Designing a minibinder for a bacterial flavoprotein domain-containing protein

The target is a flavoprotein domain-containing protein from bacteria.

Target sequence: MSGRILFGICGGIAAYKCCELVRMMVKDGFDVHCVLTSAGAKFVTPLTLQTLSGNVVHTDMFDLMRGKKVNHISLARDSDIILIAPATADIIARTACGICDDLLSTVICATKSPVLFAPSMNNNMWENRITQSNVTRLREFGYNFIEPESGELACGDSGSGRLPDLEKILHAVKEILR

Starting binder: MNAKETNEALDRALDDTIRELRANPGEDEYAVGSRVMDKYFPEFRRLAGSGASEDELDNLHKVLTIYLVDEAKRRQ

Here is the predicted structure of the unmutated complex.
């Protein structure tokens, strides 16, 4: 399998799990380009992501300040899929409302490529009626979500920071790109 | 250096970590992982280039060490 994945990291992810997911995608032949939000940067560094992906890591407005011309238009156009893992209630709500105020949300707004959310939040946040309304509306607009298994969702009962099963994430990416 | 070369080096480091954990069952697992990472880290430091700070390199070493140990344990 080949193609370009834009991997958006929005929140809590154990650095070693992020390492494993990037490695899995690269080993499957994907060209992985990471976008790291300021929230995600609290959990994993650009150096780690650059080392594993072999590509420059994109952060919010900082890259724009350096005059790189790498911007939301290029990222949105050149990627075959936008994977958001973890996808917090925040990025889901921003997308549902059309808010484009940082690099990742702007790329999501601008892309014509499939967008896949891997939700990661505690069960109460996931079951919140507003979150579910946002998810339902985004599904109606053609956005993709990793389906939870029966019972607890991607975050389970332990709260924020839990990422869905990496094999499930990779499988969903491949199904969308098939 | 490209992602393929990095992943091949990490595969070798992972194989070494599995062997060292098996050979040293009473030793602290992260001490074992750190020792293996010390062997491979010159290659990763070269790839990080001259622009990375010592703090960034220390973080990279720690993250990759944790990765090696946790992944080695999952594969046993």
């Amino acid at each position: 399998m080949s193609g370009r994945i834009l991997f958006g990291i929005c929140g809590g992810i154990a650095a070693y799990k992020c390492c494993e997911l990037v490695r899995m995608m690269v080993k499957d032949g994907f060209d992985v380009h990471c976008v790291l939000t300021s929230a995600g940067a609290k959990f994993v560094t650009p150096l780690t992501l650059q080392t594993l992906s072999g590509n420059v890591v994109h952060t919010d407005m900082f890259d724009l300040m350096r005059g790189k011309k790498v911007n939301h238009i290029s990222l949105a156009r050149d990627s075959d899929i936008i994977l958001i893992a973890p996808a917090t209630a925040d990025i889901i709500a921003r997308t549902a409302c059309g808010i484009c105020d940082d690099l990742l949300s702007t790329v999501i707004c601008a892309t014509k490529s499939p967008v896949l959310f891997a939700p990661s939040m505690n069960n109460n946040m996931w079951e919140n009626r507003i979150t579910q309304s946002n998810v339902t509306r985004l599904r109606e607009f053609g956005y993709n979500f990793i389906e939870p298994e029966s019972g607890e969702l991607a975050c389970g009962d332990s709260g924020s920071g839990r990422l869905p099963d990496l094999e499930k994430i990779l499988h969903a990416v491949k199904e969308i790109l098939r | 250096m490209n992602a393929k070369e990095t992943n091949e080096a990490l595969d070798r480091a992972l194989d070494d970590t599995i062997r060292e954990l098996r050979a040293n069952p009473g030793e602290d697992e992260y001490a074992v992982g750190s020792r293996v990472m010390d062997k491979y880290f010159p290659e990763f430091r070269r790839l990080a280039g001259s622009g990375a700070s010592e703090d960034e390199l220390d973080n990279l070493h720690k993250v990759l060490t944790i990765y090696l140990v946790d992944e080695a344990k999952r594969r046993q």

All structures and effects on binding described here are computed, not measured.

1. What happens with the binder swaps Ala3Lys and Asp11Glu, when Ala3 rests on target Val26 and Ser53, and Asp11 forms salt bridges with target Arg23 and Lys27? The variant is a much poorer predicted binder. Lys3 pairs with target Asp31, but Glu11 holds neither bridge despite keeping the negative charge, which may explain part of the loss.

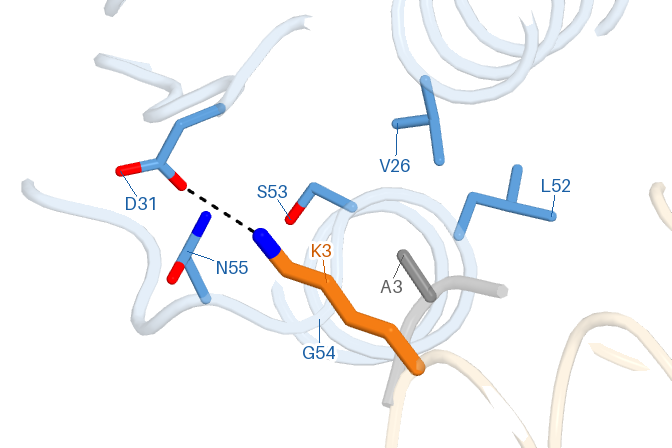
Ala3Lys near target Val26, Asp31 and Ser53, with the old side chain gray, the new one orange and target residues blue. Each close-up shows one of several predicted models, with close polar atoms joined by dashes; only those that persist from model to model count as bonds in the text.

2. How do Glu56Tyr, Asp70Gln and Glu71Gln fare in the binder's fourth helix? Glu56 grazes target Leu47, Asp70 lies against target Tyr16, and Glu71 sits near the like charge of target Glu20. Together the swaps are computed to be unfavorable. Tyr56 settles on Leu47, but Gln70 leaves Tyr16, and the binder shifts and loses some first-helix contacts. These losses may outweigh any relief of repulsion.

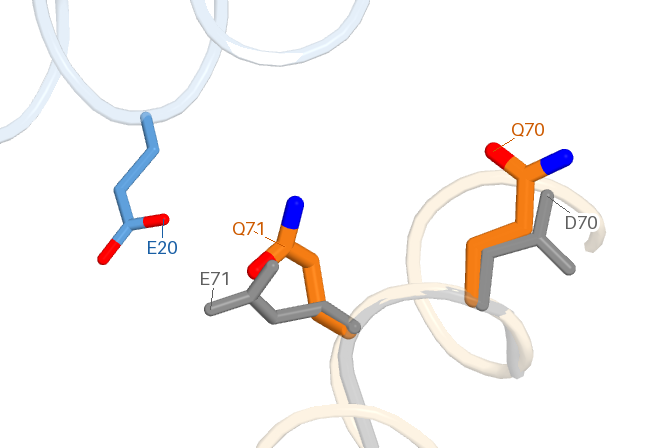
Glu71Gln and Asp70Gln near target Glu20, with the old binder laid onto the new pose.

3. What about Ala3Glu with Pro42Asp? Ala3 touches target Val26 and Ser53, while Pro42, in the third helix, has no lasting target contact. This is a far poorer predicted binder, and it cannot be placed reliably on the target. A charge beside nonpolar Val26 could be costly, though losing the proline could also alter the fold.

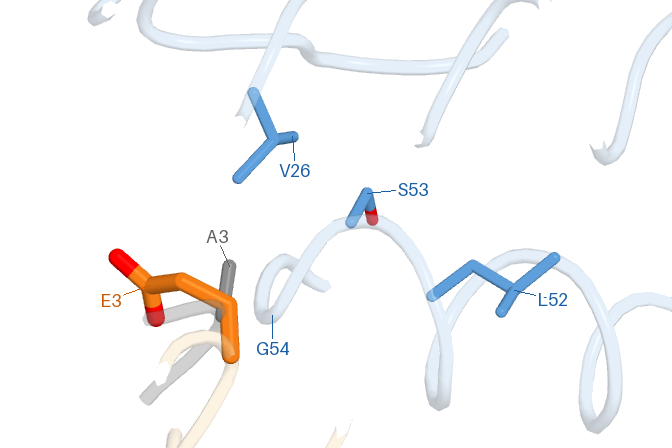
Ala3Glu near target Val26 and Ser53.

4. Binder Leu10 leans on target Arg23, and binder Glu71 neighbors target Glu20, so what follows from Leu10Phe and Glu71Asp? The pair is computed to be strongly unfavorable. Phe10 still meets Arg23, and Asp71 gains a salt bridge to it, but hydrogen bonds disappear between binder Asn7 and Arg23, through the backbone, and between binder Tyr67 and Glu20. The new bridge may come at the expense of the surrounding network.

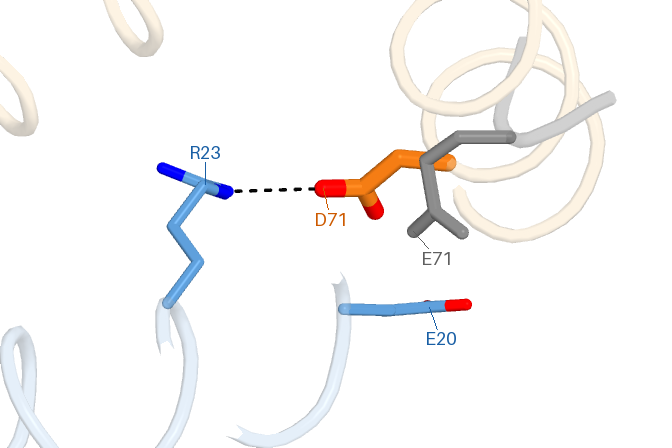
Glu71Asp near target Glu20 and Arg23.

5. Suppose Leu10Asp changes that same leucine beside target Arg23, while Leu57Ile changes a fourth-helix residue that just brushes target Leu47: what then? The result is a much poorer predicted binder, with no dependable placement. Aspartate might seem a natural partner for arginine, but leucine probably supplies nonpolar packing that a short, charged side chain cannot.

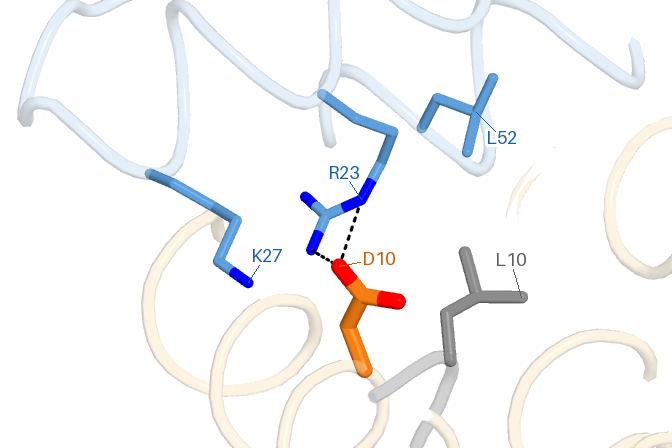
Leu10Asp near target Arg23, Lys27 and Leu52.

6. What do Asp11Tyr and Asn59Gln do, given that Asp11 pairs with target Arg23 and Lys27, and Asn59 lightly touches target Thr45 and Thr48? They are computed to be highly unfavorable, and the binder's position becomes uncertain. Tyrosine cannot form salt bridges, a plausible cause, although the longer glutamine may contribute.

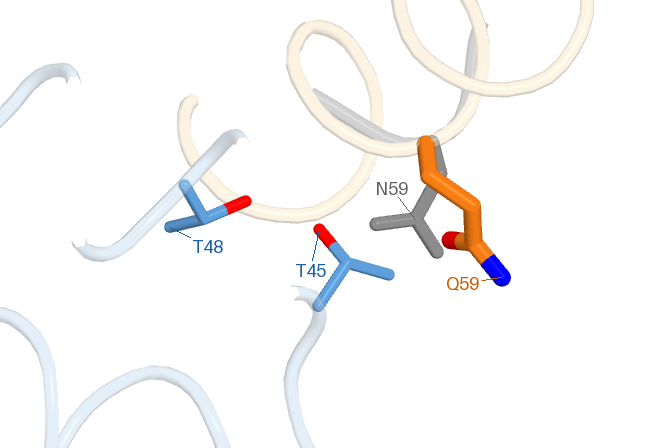
Asn59Gln near target Thr45 and Thr48.

7. How does the first helix respond to Ala3Thr and Leu10Glu, where Ala3 meets target Val26 and Ser53 and Leu10 meets target Arg23? The variant is a far poorer predicted binder, with no trustworthy bound arrangement. Both acids tried at position 10 accompany large losses, which suggests a preference for nonpolar character, though neither is tested alone.

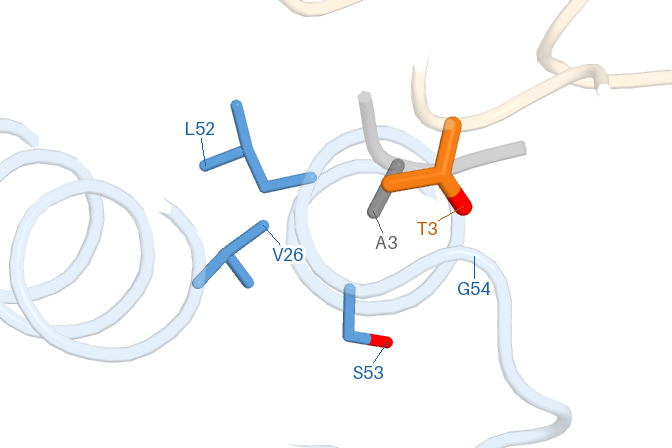
Ala3Thr near target Val26 and Ser53, with the variant laid onto the earlier design's pose.

8. What comes of Ala48Met, Asn59Tyr and Tyr67Asn? Ala48 skims target Leu47, and Asn59 skims target Thr45 and Thr48. Tyr67 spans target Tyr16, Cys19, Glu20 and Arg23, hydrogen bonding to the last two. The combination is computed to be very unfavorable, leaving no credible pose. Small, polar asparagine probably cannot replace the ring's packing, and the other two swaps may add crowding.

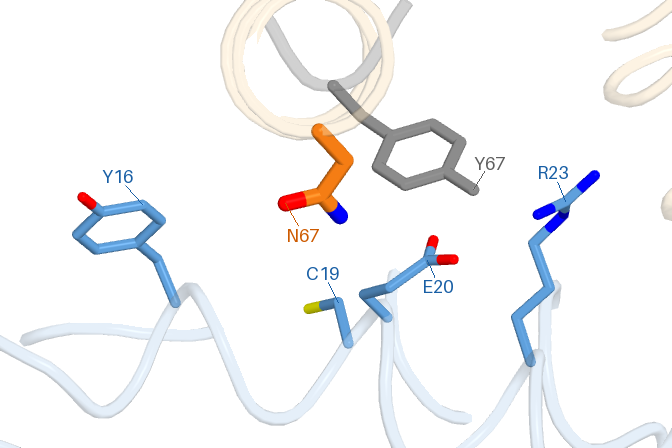
Tyr67Asn near target Tyr16, Cys19, Glu20 and Arg23.

9. What if Leu10Trp enlarges the side chain against target Arg23, while Ile66Val shortens one against target Tyr16? This variant is a poorer predicted binder, so the starting sequence remains the working design. Trp10 stays on Arg23 and binder Glu71 gains a salt bridge there, but binder Asn7 loses part of its hold, and Val66 no longer reaches Tyr16. One side chain may be too bulky and the other too short.

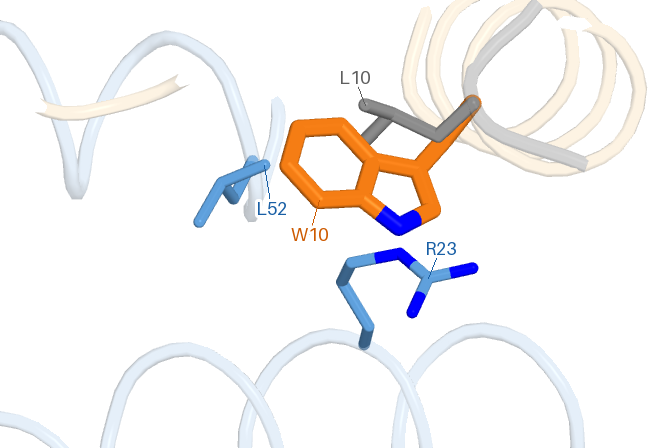
Leu10Trp near target Arg23 and Leu52.

10. Where do Thr6Ile, Phe44Glu and Tyr67Ile lead? Thr6 touches target Thr51 and Leu52 and hydrogen bonds to the Thr51 backbone. Phe44 has no stable target contact, and Tyr67 covers target Tyr16, Cys19, Glu20 and Arg23. The variant is a better predicted binder and becomes the working design, with all three swaps carried forward. Ile6 rests on Thr51, and Ile67 fits against Cys19, Glu20 and Leu52, both without the old hydrogen bonds. Binder Ala3 loses its contacts, while binder Glu56 engages target Leu47 and binder Asn59 engages target Phe43 and Val44. Closer seating of the fourth helix may explain the gain, but no single swap can be credited.

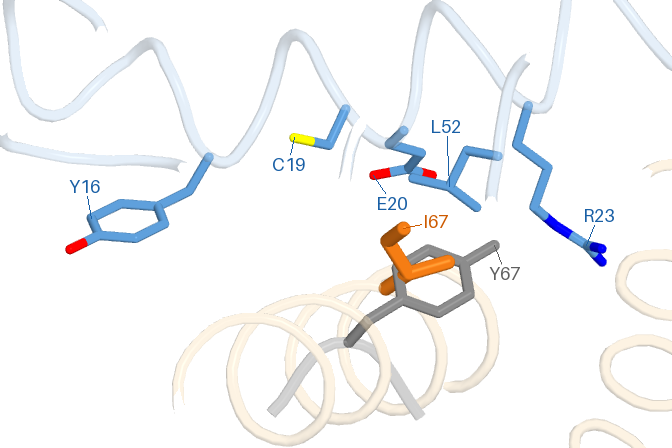
Tyr67Ile near target Tyr16, Cys19, Glu20, Arg23 and Leu52.

11. With binder Ile67 now against target Cys19, Glu20 and Leu52, and terminal Gln76 free of steady contact, what is the effect of Ile67Leu and Gln76Arg? The change is computed to be unfavorable. Leu67 touches target Glu20 and Arg23, and binder Asn59 lets go of target Phe43 and Val44. Leucine and isoleucine are the same size, so branching may matter here.

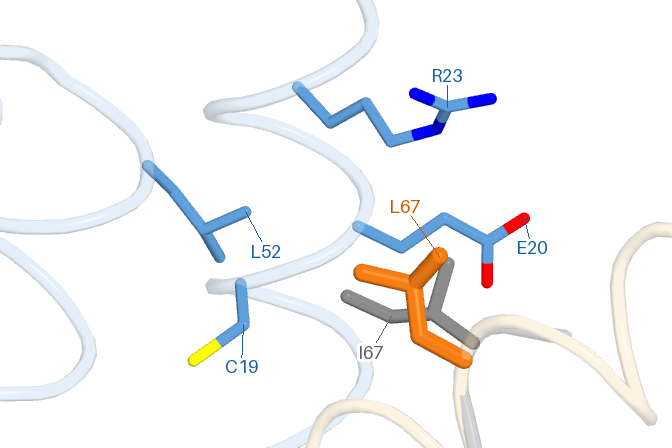
Ile67Leu near target Cys19, Glu20, Arg23 and Leu52.

12. What do three tyrosines bring, in Ile6Tyr, Ala48Tyr and Asp70Tyr? In the working design Ile6 touches target Thr51, Ala48 touches target Leu47, and Asp70 lies near the like-charged target Glu20. They make a poorer predicted binder. Tyr6 and Tyr48 keep the old partners, Tyr48 adds a hydrogen bond to Thr51, and Tyr70 reaches target Lys17 and Leu166. However, salt bridges from binder Glu71 to target Arg23 and from binder Arg74 to Glu20 vanish, perhaps costing more than the rings add.

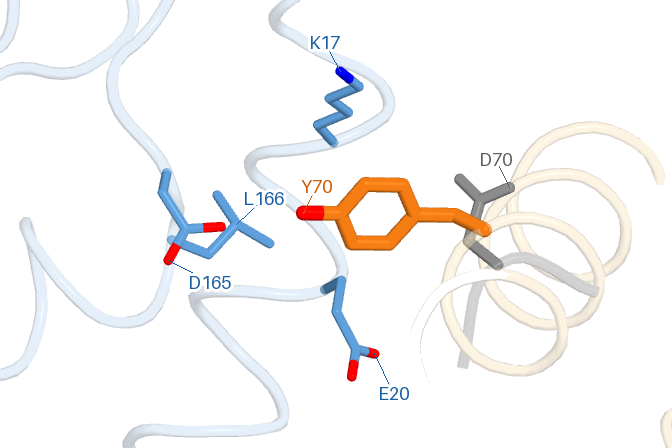
Asp70Tyr near target Lys17, Glu20 and Leu166.

13. How about Asn7Tyr with Leu60His? Asn7 hydrogen bonds to target Arg23 and touches target Lys27, while Leu60 sits on target Thr48 and Thr51, with a backbone hydrogen bond to Thr48. These swaps are computed to be strongly unfavorable. His60 keeps both threonines and adds target Leu47, but Tyr7 moves to target Val26, and binder Leu10 also comes off Arg23. A weakened hold on that arginine is a likely cause.

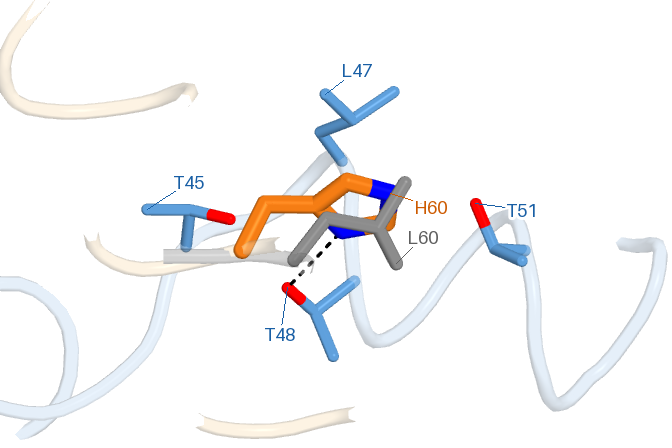
Leu60His near target Leu47, Thr48 and Thr51.

14. Binder Phe41 lies in a loop without steady target contact, while binder Lys62 lies against target Tyr16 and hydrogen bonds to it. What results from Phe41Glu and Lys62Val? The variant is a poorer predicted binder. Val62 loses Tyr16, and binder Asn59 loses target Phe43 and Val44. Valine has no polar tip and probably lacks the reach this position needs.

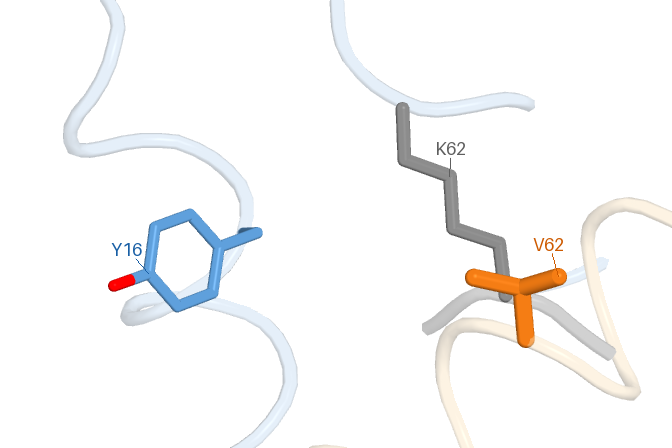
Lys62Val near target Tyr16.

15. What of Lys62Phe, Thr65Leu and Ile67Leu? Lys62 hydrogen bonds to target Tyr16, Thr65 has no regular target partner, and Ile67 touches target Cys19, Glu20 and Leu52. The set is computed to be unfavorable, so the working design stands. Phe62 meets Tyr16 without a hydrogen bond, while Leu67 this time retains isoleucine's partners. The missing bond may be responsible, or a subtler misfit of leucine.

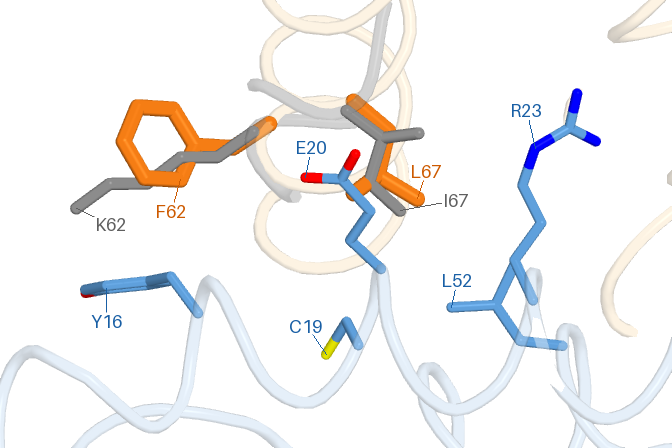
Ile67Leu and Lys62Phe near target Tyr16, Cys19, Glu20 and Leu52.

16. What happens with Ala9Leu in the first helix and Asn24His in a loop, when neither old residue keeps in contact with the target? The variant is a better predicted binder, and both swaps join the working design. Neither new side chain steadily touches the target, so the contacts do not explain the gain.

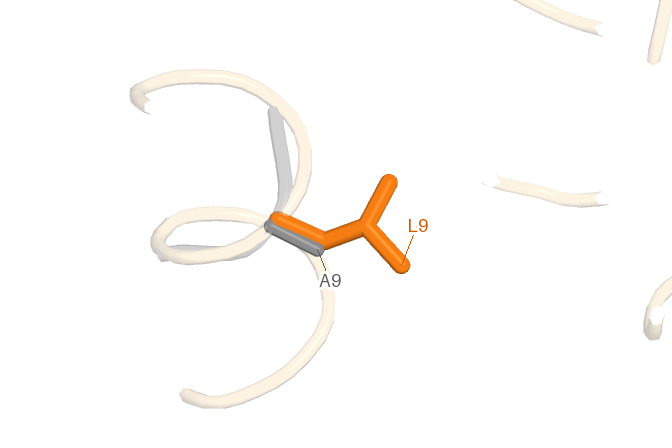
Ala9Leu, with no target residue close enough to be drawn.

The best design overall is variant 16, a far better predicted binder than the start, with a confidently modelled interface. It carries Thr6Ile, Ala9Leu, Asn24His, Phe44Glu and Tyr67Ile.

Final binder: MNAKEINELLDRALDDTIRELRAHPGEDEYAVGSRVMDKYFPEERRLAGSGASEDELDNLHKVLTIILVDEAKRRQ

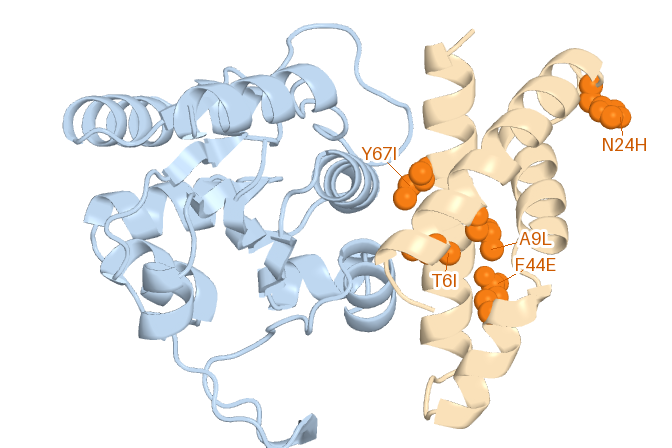
The whole final complex, with the target pale blue, the binder pale orange and side chains that differ from the start as orange spheres.

So what does this target want from a binder? On the first helix, the predictions favor surrounding target Arg23 with a hydrogen-bonding Asn7, a moderately sized nonpolar Leu10 and a short, acidic Asp11 that also pairs with target Lys27. Binder Ile6 adds packing against target Thr51.

On the fourth helix, they favor a small amide at position 59 to hydrogen bond with the backbone of target Phe43 and Thr45, and Leu60 against target Thr48 and Thr51. Target Tyr16 is best served by the long, polar-tipped Lys62 alongside nonpolar Val63 and Ile66. Branched, nonpolar Ile67 suits the patch at target Cys19 and Leu52, while binder Glu71 and Arg74 supply opposite charges for target Arg23 and Glu20, respectively.

The predictions disfavor variants with acids or large rings at binder position 10, larger residues at position 3, leucine or asparagine at position 67, or new contacts gained at the cost of existing salt bridges and hydrogen bonds. Because every variant combines swaps, these preferences remain inferences about individual positions.